# Redesigning a minibinder for a CopG family regulator

The target is a bacterial CopG family transcriptional regulator.

Target sequence: MELTIDLPDQAFQRLVHLAELTKQPLAELVIQSIAGNLPPAVETAPPEIQGELLTLQTLDTTALRQVAQSQVPPAQQERHLMLLEKNQAGELTSDEQQELEALLLQADQLMLKKAHACALLRWRGQPIRDLSQLAAS

Starting binder sequence: DEEDEEEFKSFTEEQGNEFIEKKKKRLLASGKKSNEEIEKLVERAEYLVKSVASAAFKDGQNEQAAVIAKFLIRKMFKRAIKQ

Structure prediction before any mutation:
């Protein structure tokens, strides 16, 4: 597959110089630079979240940072904890069991969105400097 | 119920996948979830590891990324076992 692009002069000269010093083909170094920076392919994500991950790519960096900082709404977190307690006590109804399963999935999906937003920000050259924000729920 | 896990200061994707496999085996043994539910959880965990690793800006963040990925994976599987 062939693609023609104009590289910024500084990036081009850096790659040319490296190619000369290492005796590696310039094209190989360009491919290496691209492959090493791509975020995980959305096609390999769980199917049910692929649409949301693709939407993240369309956001500007301010919106991506907001996604990276997002948390489960407090009311939802309180409901999740209450259902976990009822489950441990053996008191869940059938409807509550379905709700608990949905809450687990929603919490996992938020973790995936936040991590992917951080990966996109790094790819755009504006990384999150402290990834401990991903541990915040 | 406290889990004592060997702490690692850096990880590769392989180490992340090994950690997920350990948690998968524990969840299977618990009988709490079907094989299908567990495989879907593993898919989410594996993608999470890739995303956190991709988010690391520089070598110093690789250690932080490892700690964060381990924490998030542990949290995912701990919630699944309690349900």
């Amino acid at each position: 597959m062939e693609l023609t692009i104009d590289l910024p002069d500084q990036a081009f000269q850096r790659l040319v110089h490296l190619a000369e010093l290492t005796k590696q083909p310039l094209a190989e170094l360009v491919i290496q630079s691209i492959a090493g920076n791509l975020p995980p392919a959305v096609e390999t994500a769980p199917p049910e979240i692929q649409g949301e991950l693709l939407t993240l790519q369309t956001l500007d960096t301010t919106a991506l940072r907001q996604v990276a900082q997002s948390q489960v709404p407090p009311a939802q977190q309180e409901r999740h904890l209450m259902l976990l307690e009822k489950n441990q006590a053996g008191e869940l109804t059938s409807d509550e069991q379905q709700e608990l399963e949905a809450l687990l999935l929603q919490a996992d999906q938020l973790m995936l969105k936040k991590a992917h937003a951080c990966a996109l920000l790094r790819w755009r050259g504006q990384p999150i400097r402290d990834l401990s924000q991903l541990a915040a729920s | 119920d406290e889990e004592d896990e060997e702490e690692f200061k850096s990880f590769t994707e392989e180490q992340g996948n090994e950690f997920i496999e350990k948690k998968k085996k524990r969840l299977l043994a618990s009988g709490k979830k079907s094989n299908e539910e567990i495989e879907k959880l593993v898919e989410r965990a594996e993608y999470l590891v890739k995303s956190v690793a991709s988010a690391a800006f520089k070598d110093g963040q690789n250690e932080q990324a490892a700690v964060i990925a381990k924490f998030l994976i542990r949290k995912m599987f701990k919630r699944a076992i309690k349900q």

Every structure and binding outcome here comes from prediction, and nothing has been measured.

## Round 1: What does E43A do?

E43, on the binder's second helix, only grazes the target's P46 and P47. Trimming it to alanine brings a predicted gain, and this design becomes the parent sequence for the next round.

A43 still brushes P46, and elsewhere the binder's F8 picks up contact with the target's A35. Alanine may help by favoring the helix and removing a charge that the prolines cannot pair with.

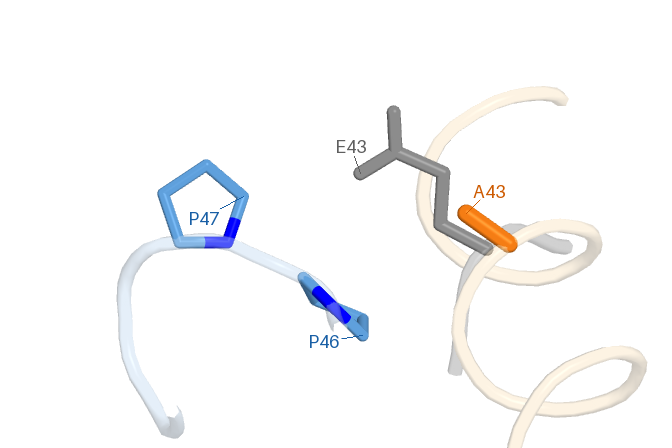
E43A beside target P46 and P47, with the old side chain gray, the new one orange and target residues blue. Only one of the repeated predictions is pictured each time, with dashes for its possible hydrogen bonds; the description keeps to bonds found in a majority of the models.

## Round 2: How does the charge reversal R44E fare?

The binder's R44, also on helix 2, forms a salt bridge with target D108 and rests against P46, L105 and L112. With glutamate here, predicted affinity falls sharply.

E44 still reaches P46 and L112, but its negative charge sits near the target's E48 and D108. An attraction has probably turned into a repulsion. The parent sequence keeps R44.

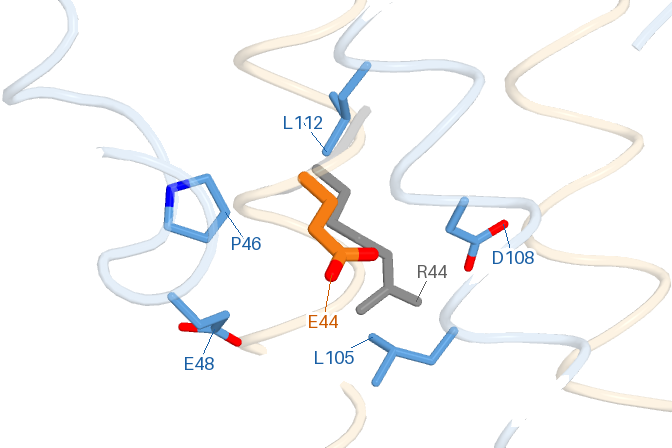
R44E among target P46, E48, L105, D108 and L112.

## Round 3: What follows from A43L?

Leucine replaces the binder's A43, which lightly touches target P46. The result is a poorer predicted binder, so alanine stays.

L43 makes fuller contact with P46, but the binder's Y47 loses a hydrogen bond to the backbone of target A41. The added bulk may nudge neighboring residues out of place.

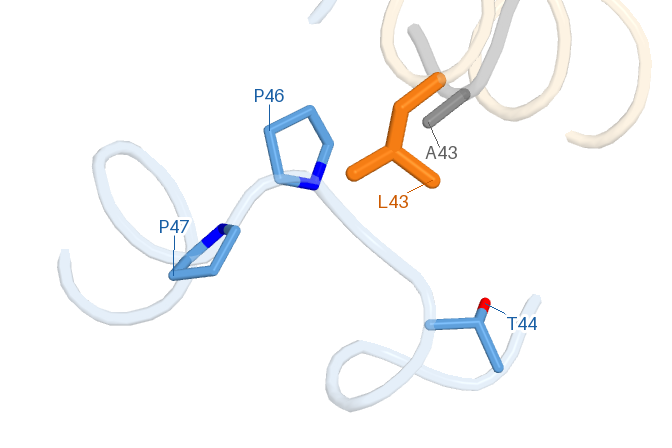
A43L near target T44, P46 and P47.

## Round 4: What is the effect of L72I?

On the binder's third helix, L72 lies against the target's M111 and L134. Swapping it for its isomer isoleucine makes the modelled interaction weaker, and the change is dropped.

I72 keeps both partners, yet the binder's K75 and M76 lose touch with M111. Isoleucine branches closer to the backbone, which may alter how this helix settles onto the target.

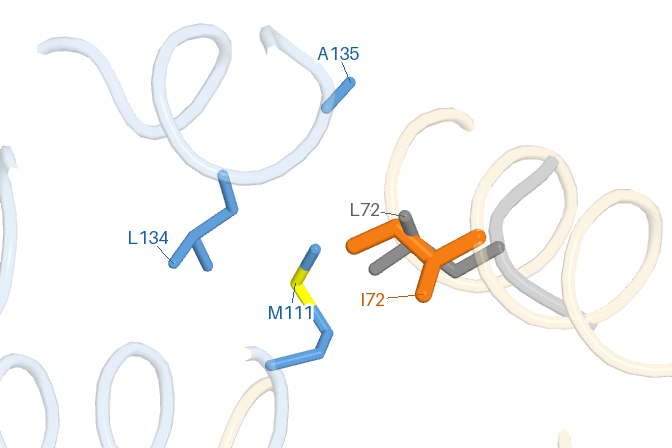
L72I with target M111, L134 and A135.

## Round 5: What happens with Y47S?

Y47, on binder helix 2, nestles among the target's P40, T44, A45, P46, L53 and L112, and hydrogen bonds to the backbone of P40 and A41. Serine causes a large predicted loss, so tyrosine stays.

The variant cannot be placed on the target with confidence, leaving its contacts unknown. Serine has a hydroxyl too, but is probably too short to fill the pocket or reach the same backbone atoms.

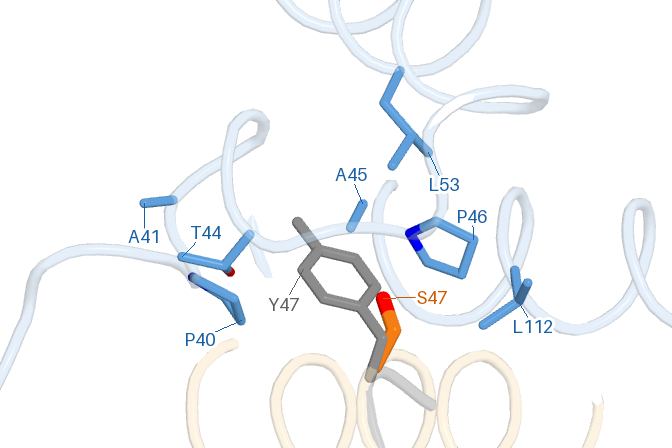
Y47S laid onto the parent's pose, with target P40, A41, T44, A45, P46, L53 and L112.

## Round 6: How does L72E compare?

This change puts glutamate where the binder's L72 meets target M111 and L134. Predicted affinity falls, and the parent sequence is unchanged.

E72 holds on to M111 but no longer reaches L134. These greasy side chains offer a carboxylate nothing in exchange for the water it must shed, a likely reason for the loss.

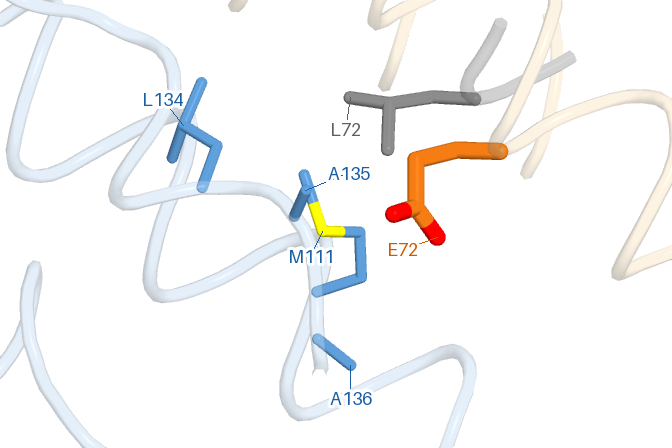
L72E beside target M111, L134, A135 and A136.

## Round 7: Where does M76A lead?

The binder's M76 extends from helix 3 to the target's D108 and M111. Shortening it to alanine gives a much poorer predicted binder, which is set aside.

A76 has no consistent contact with the target. Alanine suits a helix well, so the cost more likely comes from the space left empty at the interface.

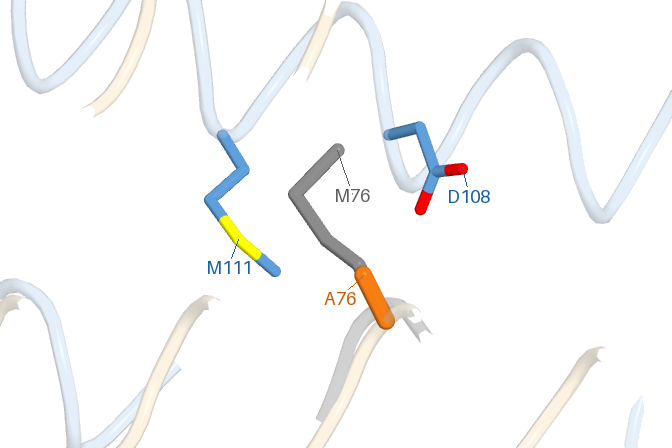
M76A with target D108 and M111.

## Round 8: What does R44S do?

Serine replaces the binder's R44, which pairs with target D108 and leans on P46, L105 and L112. The modelled interaction gets weaker, and arginine is retained.

S44 merely skims P46 and L112, with no salt bridge. The loss is milder than with R44E, which suggests that removing arginine has one cost and adding a negative charge has another.

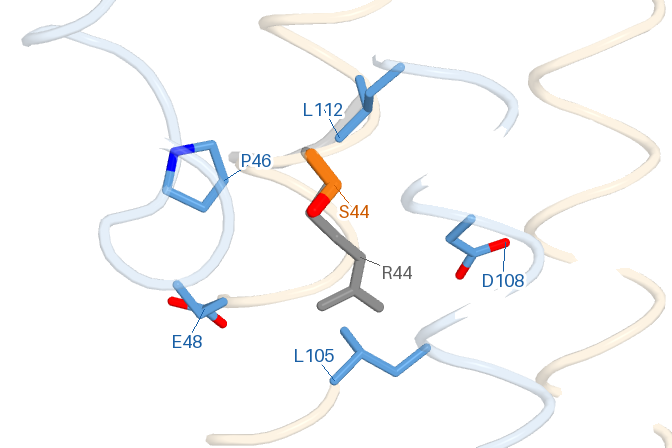
R44S among target P46, E48, L105, D108 and L112.

## Round 9: How does A55Y fare?

A55, on binder helix 2, sits against the target's C118, A119 and L131. Predicted affinity falls steeply when it becomes tyrosine, so the parent sequence keeps alanine.

Y55 touches the same residues plus target R122, while the binder's Y47 loses its hold on target A41 and P46. The ring may be wedging the helix away from a close fit.

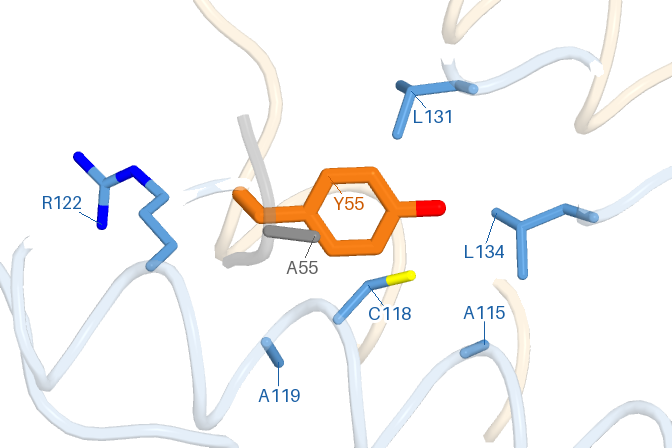
A55Y with target A115, C118, A119, R122, L131 and L134.

## Round 10: What comes of S54I?

Next door, the binder's S54 touches target P40 and hydrogen bonds to R122 through both side chain and backbone. Isoleucine here is a large predicted loss and is not kept.

I54 contacts the target's P40 and A119 and preserves the backbone bond, but it has no hydroxyl to offer R122. The missing bond and the extra bulk may both matter.

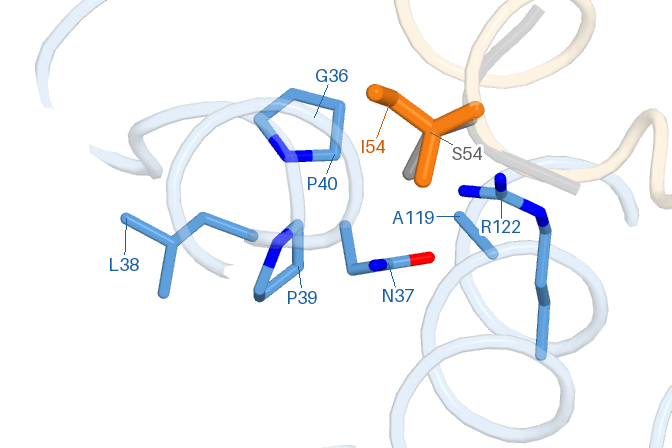
S54I near target G36 through P40, A119 and R122.

## Round 11: What about S54W?

Tryptophan now takes the place of the binder's S54, the partner of target P40 and R122. The modelled interaction gets much weaker, and serine stays.

W54 spreads across the target's N37, L38, P39, P40, A119, R122 and W123. However, the side-chain hydrogen bond to R122 disappears, as does the bond from binder Y47 to target A41. Covering more surface apparently cannot replace serine's compact fit.

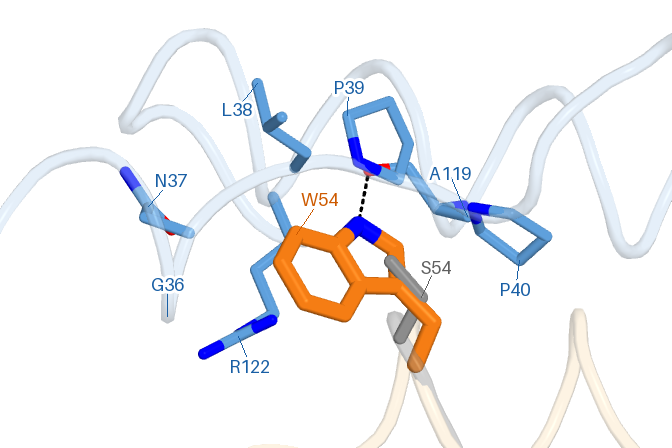
S54W with target G36 through P40, A119 and R122.

## Round 12: What is the effect of A55R?

The binder's A55, tucked against target C118, A119 and L131, becomes a long, charged arginine. This is a poorer predicted binder, and the change is discarded.

R55 leaves all of those partners and touches target G36 instead, in a shifted pose. As with tyrosine, the likely explanation is that the original niche has little room beyond a methyl group.

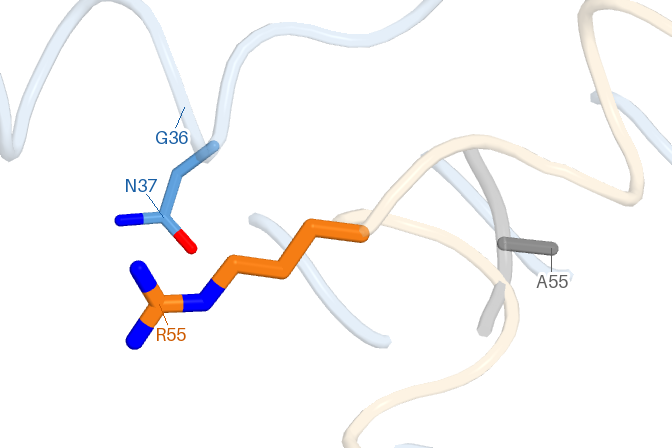
A55R near target G36 and N37, with the parent binder laid onto the new pose.

## Round 13: What happens with I68E?

I68, on binder helix 3, contacts L131, S132 and L134 near the target's C-terminus. Changing it to glutamate produces a predicted loss, so isoleucine remains.

E68 still meets L131 and S132 but gives up L134. This echoes L72E and suggests that a charge is ill suited to this leucine-rich patch.

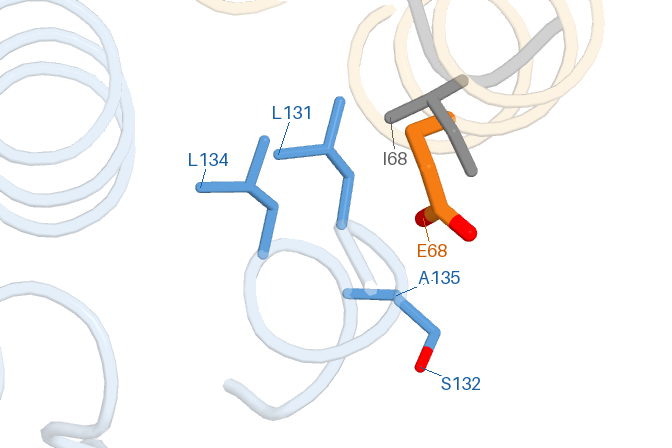
I68E beside target L131, S132, L134 and A135.

## Round 14: How does S54D compare?

Aspartate replaces the binder's S54, which lies on target P40 and hydrogen bonds to the positively charged R122. Predicted affinity falls a long way, and the parent sequence stands.

D54 does form a salt bridge with R122, and it touches target P40 and A119. Meanwhile, binder Y47 loses contact with target P46 and its bond to A41. Every replacement tried at position 54 is larger than serine, so crowding is a plausible common cause.

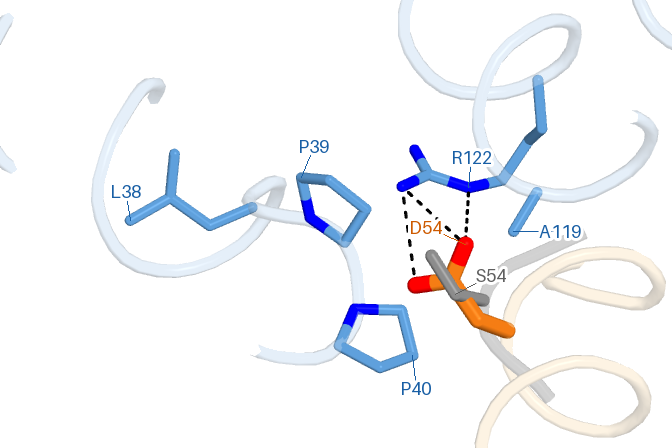
S54D with target L38, P39, P40, A119 and R122.

## Round 15: What follows from L72M?

Methionine replaces the binder's L72 against target M111 and L134. The modelled interaction gets stronger, and L72M joins E43A in the parent sequence.

M72 has the same partners as leucine, while the binder's Q61 and Q64 lose contacts with target L131, so the contacts alone do not explain the gain. Perhaps a flexible, unbranched, nonpolar chain adapts to this surface better than leucine, isoleucine or glutamate.

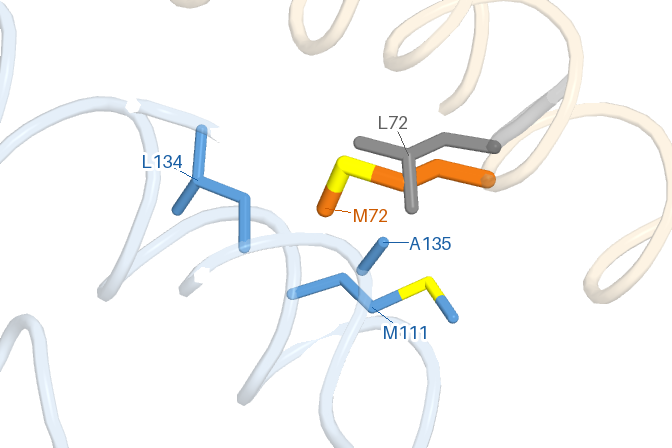
L72M beside target M111, L134 and A135.

## Round 16: Where does R79M lead?

R79, late in binder helix 3, forms a salt bridge with target D108. With methionine in its place, predicted affinity stays about level, and the change is not carried forward.

M79 gives up the bridge and rests against the target's H80 and L84. The new packing may roughly offset the lost charge pair, especially as binder R44 still engages D108.

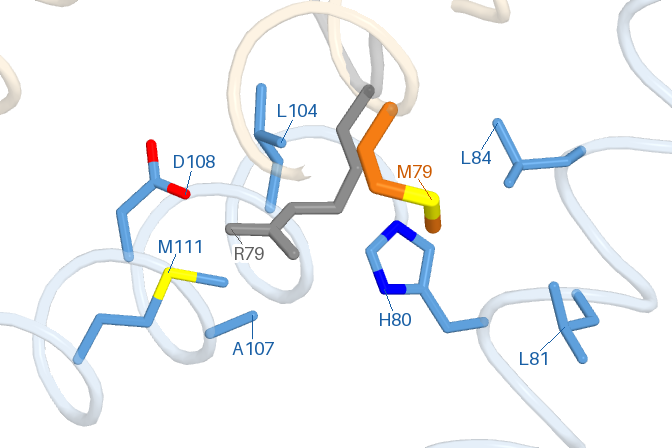
R79M among target H80, L81, L84, L104, A107, D108 and M111.

## Round 17: What does A69L do?

A69, on binder helix 3, makes no lasting contact with the target. Leucine here yields a much poorer predicted binder, so alanine is kept.

L69 does not engage the target either, but contacts shift elsewhere: binder L48 parts from target M111, and binder F57 meets target R122. The effect seems indirect, possibly because the larger side chain disturbs how the binder's own helices fit together.

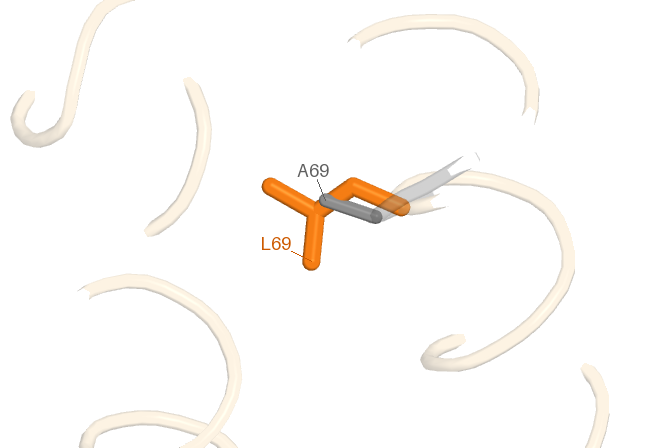
A69L, with no target residue near enough to be drawn.

## The final design

The best design carries E43A and L72M, and it is a far better predicted binder than the starting sequence. Its interface is modelled with confidence.

Final binder sequence: DEEDEEEFKSFTEEQGNEFIEKKKKRLLASGKKSNEEIEKLVARAEYLVKSVASAAFKDGQNEQAAVIAKFMIRKMFKRAIKQ

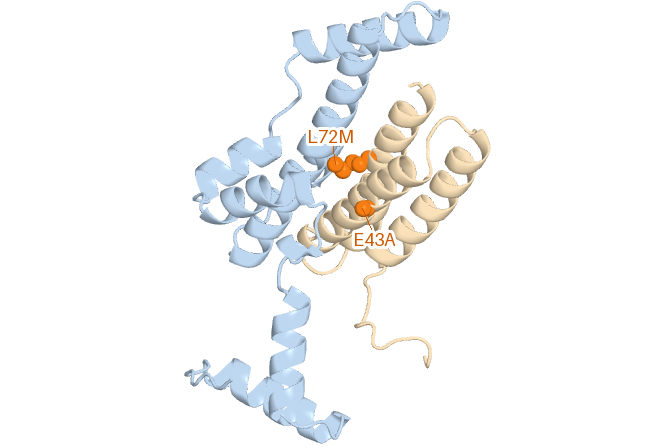
The final complex, with the target pale blue, the binder pale orange and the side chains from E43A and L72M as orange spheres.

## What this target wants from a binder

On binder helix 2, the predictions favor tyrosine at 47, filling the pocket by target P40 and bonding to its backbone, and arginine at 44, pairing with target D108. Around these anchors they favor small residues: alanine at 43 and 55, and serine at 54 beside target R122.

On binder helix 3, they favor nonpolar side chains facing the target's M111, L131 and L134: isoleucine at 68 and methionine at 72 and 76. Binder position 69 does better as alanine than leucine, while 79 accepts arginine or methionine about equally.

The predictions argue against shortening the binder's R44, Y47 or M76, placing acidic residues at 44, 54, 68 or 72, or adding bulk at 43, 54, 55 or 69. At those tight positions, a small side chain is favored even when a larger one would touch more of the target.